# Side-chain swaps in a nanobody against the toxin RelE

The target is the addiction module toxin RelE from unclassified Candidatus Micrarchaeota.

Target sequence: MDSFEINFEPGWDKYFAKLDHPVQERILKKIMQLQSGIQSRHLKHGLSFFVEEIGGYRIAFKSDDTAKKRKVYFAGSHKDYEKWYKSQ

Starting nanobody, numbered sequentially along the chain: QLQLVESGGGLVQAGGSLRLSCTASGSADNMGWFRQGPGKEREFVAVILGGGRITYYVDSVKGRFTISRDNAKNTLYLQMNSLKSEDTAVYYCAAGGFVDSESYEYWGKGTRVTVSS

The predicted pose of the binder on its target:
Amino acid sequence: MDSFEINFEPGWDKYFAKLDHPVQERILKKIMQLQSGIQSRHLKHGLSFFVEEIGGYRIAFKSDDTAKKRKVYFAGSHKDYEKWYKSQ
Amino acid sequence: QLQLVESGGGLVQAGGSLRLSCTASGSADNMGWFRQGPGKEREFVAVILGGGRITYYVDSVKGRFTISRDNAKNTLYLQMNSLKSEDTAVYYCAAGGFVDSESYEYWGKGTRVTVSS
């Protein structure tokens, strides 16, 4: 069973760095789960981002299923996700 | 192409402290520490992400180990406090990955840490 390589787009942590440490750790554990081949997919309009939800928080990433690579572009609160998404 | 050289390993009594260093031959994105204890598979210890502010640790070392980096010196550190016998291992510096050893492109040769009771 192949796992996904996880990479991070420069600047991904702009909003993430503002979160307190317990929240950061909870989100990082969810990002670790993106290494498995199983996930819930939550696409947003016409952009090629997958979004995982953890309570009031969001992770946006792109997935290349053929190359087994995923790249995290955003992690943060839902409110900050809306700001980030609009600037994309 | 990136070379990683660990140092700082040695013999220490349980409850003691050691500081490991890893000097990289150039800049690297994510950097991390792994360890391999006697008769065990190599396991993740800690990673510091490319921005230099975000860290993550395996549960067994939280509160005892601190990963940090000095980007001006291309050097990664692991401060290990309150050491236990189960921390005995060869510690490896790695670059370019996250938490799985398979995700890392570059590896050091390792530095041995022995924690005696």

All structures and binding changes here are computed predictions, not measurements.

## Around the target's Q35 and D13

What is the net effect of swapping V99→G/D100→N into the starting binder? A gain in predicted binding. Binder D100 only grazes target S3 and Q35, whereas N100 rests against Q35 and hydrogen-bonds to it through the backbone, a bond that binder F98 also gains. G99, like the valine, just brushes target M32 and Q35. The closer fit at Q35 may explain the gain, and this variant becomes the working design.

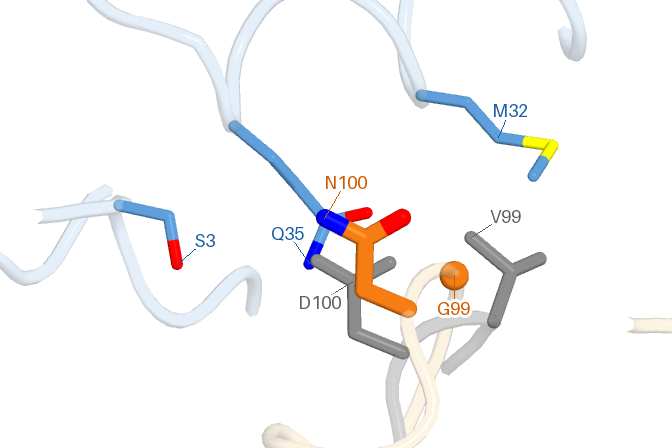
V99→G/D100→N beside target S3, M32 and Q35, with old side chains gray, new ones orange and target residues blue. The close-ups each come from a single predicted structure, whose polar contacts are dashed; the text counts only contacts that most of the models share.

Is there any penalty from G99→I/N100→L? Yes, a large predicted one. The variant has no reliable placement, so the fate of the bond to target Q35 is unknown. Two bigger, greasy side chains together may strain this loop, and neither is kept.

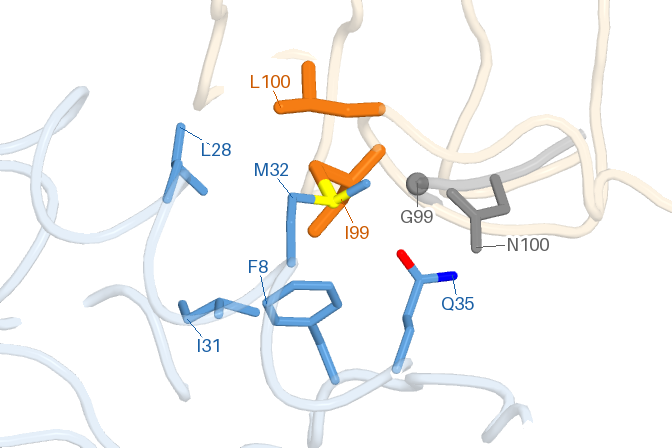
G99→I/N100→L near target L28, M32 and Q35.

Is G99→P/N100→F harmful or helpful to the complex? Harmful in the model, and both swaps are dropped. Proline stiffens the backbone and phenylalanine puts a bulky ring where asparagine meets target Q35, but the docking is too uncertain to confirm either cause.

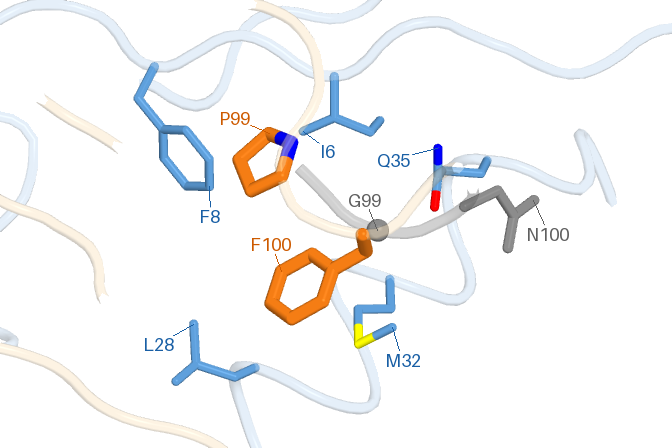
G99→P/N100→F, laid onto the earlier pose, near target M32 and Q35.

Would an R53→S/F98→M variant lose grip on the target? Yes, its predicted grip loosens sharply, with no dependable pose. Serine cannot reproduce binder R53's salt bridge to target D13. Methionine may also fill less well the hydrophobic patch of target I6, F8, L28, I31 and M32, where the F98 ring lies. The working design stands.

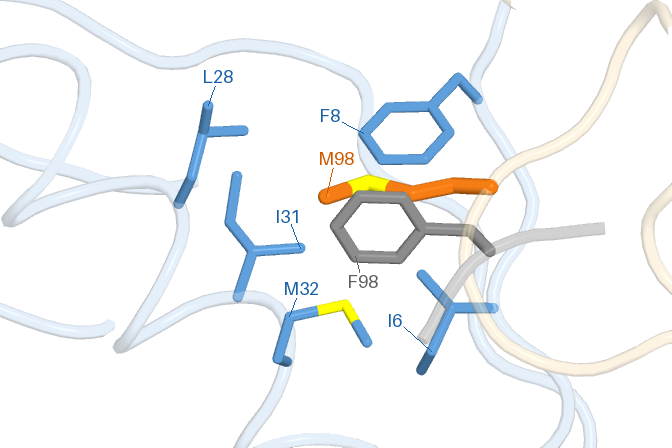
F98→M among target I6, F8, L28, I31 and M32.

## The target's strand and neighboring helices

In which direction does D29→N/E105→R push binding? Steeply upward, by prediction. Neither original acidic residue holds a steady contact. Now N29 lies against target N7 and hydrogen-bonds to the backbone of target F8, while R105 forms a salt bridge with target E5.

The binder shifts, adding hydrogen bonds from its N30 to the target I6 backbone and from its G50 backbone to target W12. Binder Y56 leaves target K29 and M32, and N100 loses its backbone bond to target Q35. Shedding negative charge plausibly suits a strand carrying a glutamate, and both swaps are carried forward.

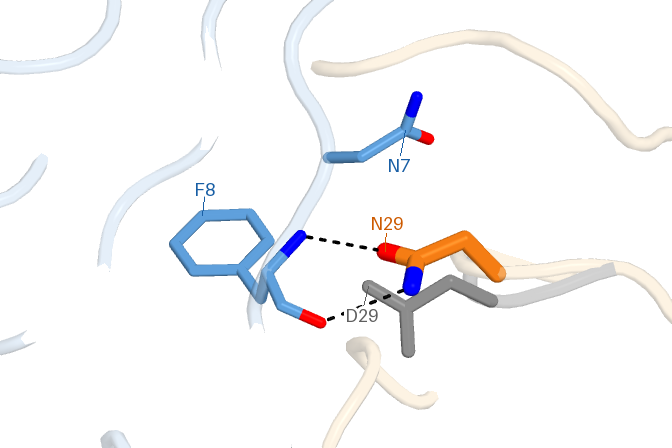
D29→N beside target N7 and F8, with the old binder laid onto the new pose.

What does R53→E/I54→Y do to binding overall? Predicted binding stays about the same, so the working design is unchanged. E53 gives up arginine's salt bridge to target D13, but Y54 hydrogen-bonds to that aspartate, keeps isoleucine's contacts and reaches target Q24. The pose moves, bringing binder F44 and Y56 onto target M32 while binder N29 and N30 lose their bonds to the strand. These gains and losses seem to cancel.

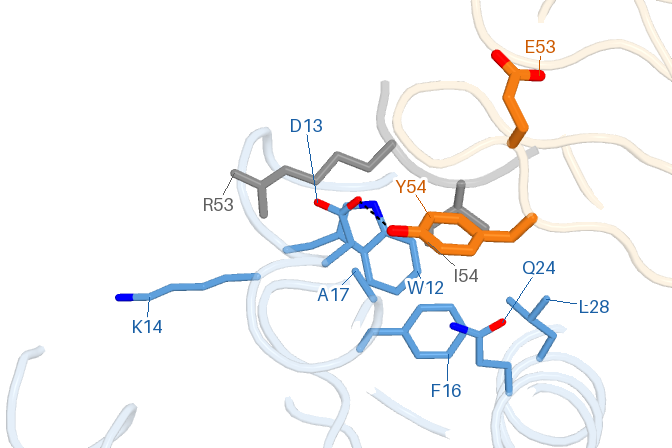
R53→E/I54→Y near target W12, D13, F16 and Q24.

Does N29→D/I54→V cost any binding? Yes, the computed penalty is large, and the pair is set aside. D29 still bonds to the target F8 backbone, and trades packing against target N7 for a hydrogen bond. The shorter V54 no longer reaches target A17. Such modest changes hardly explain the drop, though restoring negative charge by the strand may contribute.

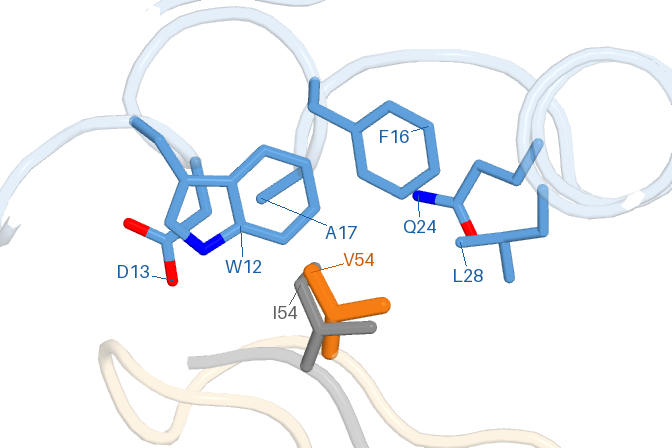
I54→V near target W12, D13, F16 and A17.

Does G52→A/Y56→L help or harm the complex? It does considerable predicted harm and is not kept. L56 loses tyrosine's hydrogen bond to target Q24 and spreads across target E25, L28, K29 and M32, while A52 loses a faint touch on target D13. The pose shifts, placing both binder D59 and the like-charged binder K62 near target K29. Binder N29 and N30 lose their bonds to the strand, which the new helix contacts apparently fail to offset.

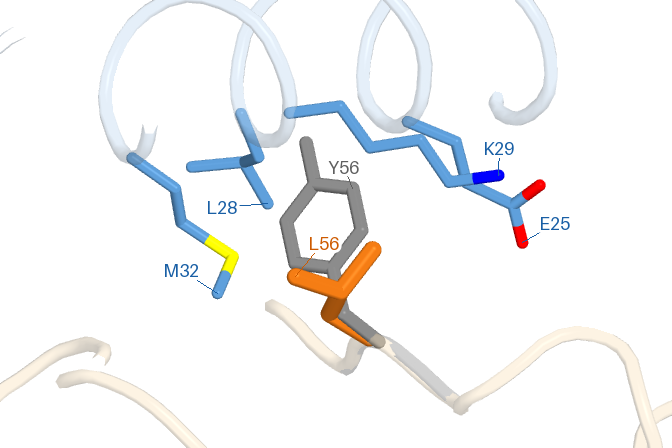
Y56→L by target E25, L28, K29 and M32, with the old binder laid onto the new pose.

Would I54→V/S103→P weaken the binder's hold? Yes, the modelled hold is far weaker, and no clear pose emerges. Valine trims a side chain lying against target W12, D13, F16 and A17, and proline may distort the loop where serine skims target Q35. Their shares cannot be separated, and the variant is dropped.

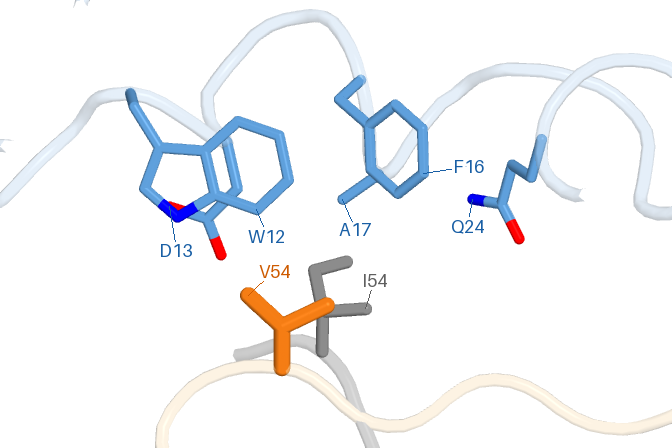
I54→V beside target W12, F16 and A17.

## The target's P10–G11 loop and the helices beyond

Which way does G50→W/G96→N move binding? Far downward in the prediction, so both glycines stay. W50 leans on target P10 in place of glycine's backbone bond to target W12, and N96 only skims the strand. Binder N30 and R53 lose hydrogen bonds to target I6 and D13 respectively, and binder I54 leaves target W12. The added bulk probably disturbs a close fit.

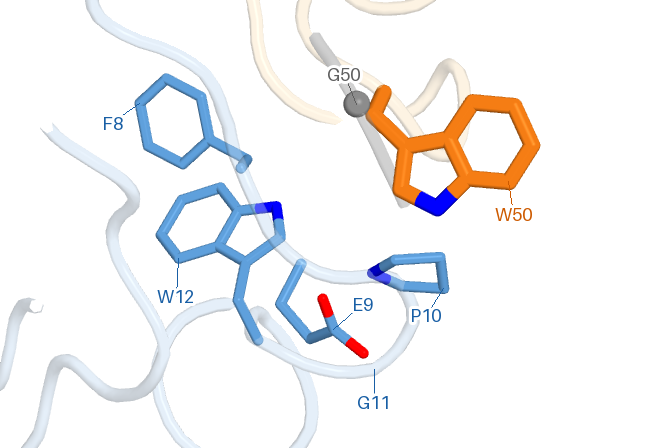
G50→W beside target P10, G11 and W12.

What is the net result of I54→V/G99→I? A predicted gain, making this the working design. The contacts do not explain it: V54 loses target A17, I99 finds no steady partner, and binder F98 loses target I6 and its backbone bond to target Q35. Both swaps also appear in variants that fare much worse, so their effect seems to depend on the surrounding sequence.

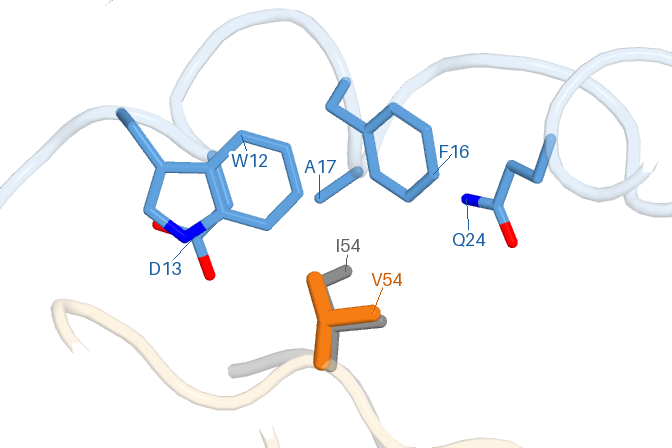
I54→V with target W12, D13, F16 and A17.

Any binding penalty from V54→R/N100→D? None; the model gives a bonus, and both swaps are kept. R54 retains contact with target W12, D13 and F16 and adds a salt bridge to D13. Arginine plausibly suits this spot because its long stem can lie against aromatic rings while its tip meets the acid. D100 gives up a hydrogen bond to target Q35 and binder Y56 leaves target E25, but binder I99 settles against target M32, and R105 against target E5.

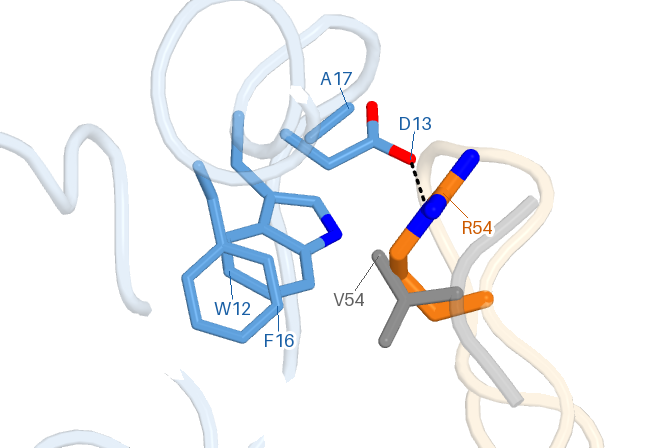
V54→R by target W12, D13 and F16.

Is R53→G/S103→I helpful or harmful? Harmful to predicted binding, so it is not adopted. I103 gains packing and a backbone hydrogen bond at target Q35, which serine only grazes, and binder S101 also engages there. However, G53 loses the backbone bond to target D13, and binder L49 and G50 let go of target W12. That side of the interface may matter more than extra contact at Q35.

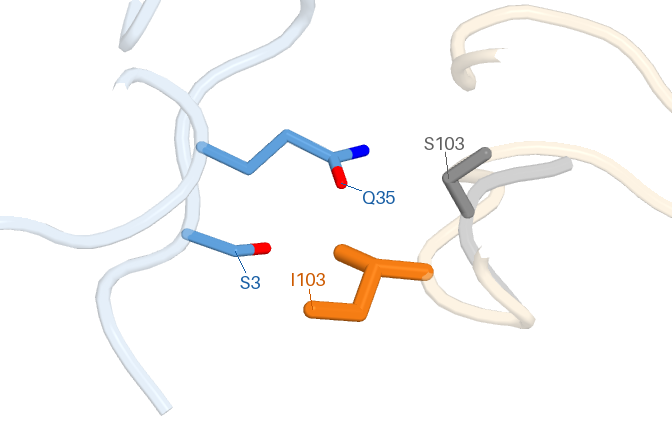
S103→I near target S3 and Q35.

## Binder glycines facing the strand and loop

Would N29→I/G97→F loosen the grip? Yes, the expected grip is much looser, with no trustworthy pose. Isoleucine lacks the amide that lets N29 bond to the target F8 backbone, and phenylalanine may crowd the spot where G97 brushes target I6. Neither is retained.

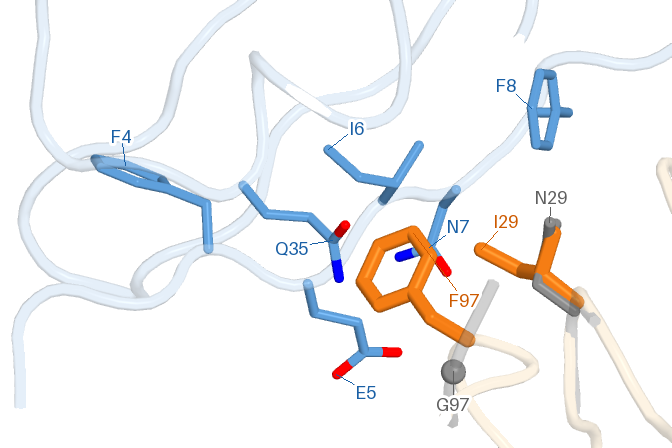
N29→I/G97→F, laid onto the earlier pose, near target I6, N7 and F8.

Where does G97→A/D100→F send binding? Sharply downward in the model, leaving the working design as it is. Both original residues touch the target only lightly, and the variant's placement is too uncertain to show a cause. The loop may need glycine's flexibility at 97, a polar residue at 100, or both.

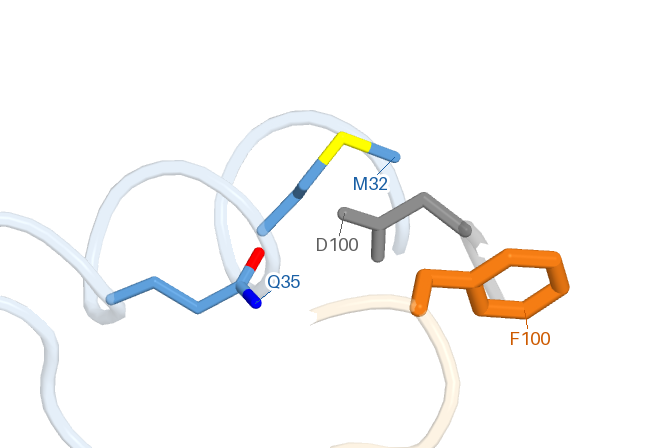
D100→F, laid onto the earlier pose, beside target M32 and Q35.

What is the overall effect of G51→L/G96→L? A large predicted loss, with no settled pose, and the swaps are dropped. Binder G51 makes a backbone-to-backbone hydrogen bond with target G11, and binder G96 lightly touches target E5. Leucines may prevent so close an approach.

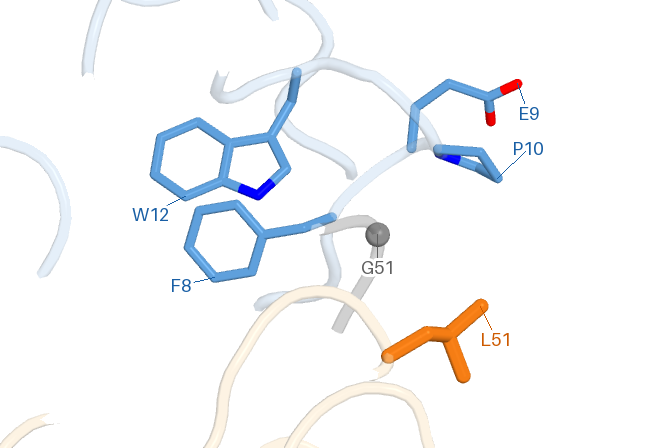
G51→L, laid onto the earlier pose, near target F8, E9, P10 and W12.

## The whole interface

The best design differs from the start by D29→N/I54→R/V99→I/E105→R. Its predicted binding is far better, and its interface is modelled with confidence.

Final sequence: QLQLVESGGGLVQAGGSLRLSCTASGSANNMGWFRQGPGKEREFVAVILGGGRRTYYVDSVKGRFTISRDNAKNTLYLQMNSLKSEDTAVYYCAAGGFIDSESYRYWGKGTRVTVSS

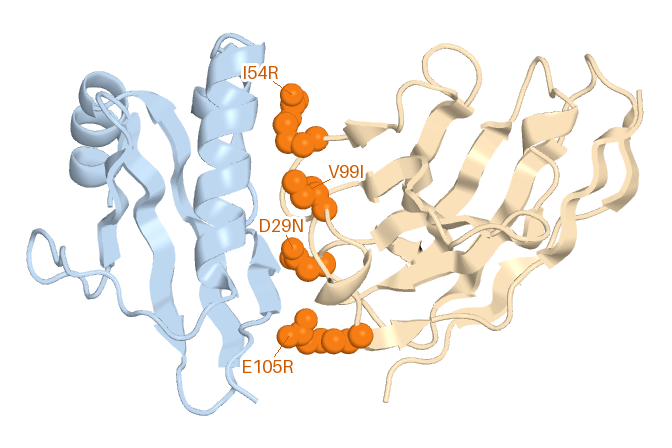
The final complex, with the target pale blue, the binder pale orange and side chains that differ from the start as orange spheres.

What does this target want from a binder? Along its strand, the predictions favor polar partners: binder N29 and N30 bonding to the backbones of target F8 and I6, and a positive R105 opposite target E5. Around target G11, W12 and D13, they favor backbone hydrogen bonds from binder G50, G51 and R53, with R54 supplying both packing and charge. Hydrophobic cover comes from binder L49 on target F8 and W12, Y56 on target L28, I99 on target M32, and the F98 ring across target F8, L28, I31 and M32.

Because the swaps come in pairs, the cautions are tentative. The predictions disfavor enlarging binder glycines 50–52, 96 and 97, placing a large hydrophobic residue at 100 or proline at 99 or 103, and giving up the amide at 29 or the aromatic rings at 56 and 98.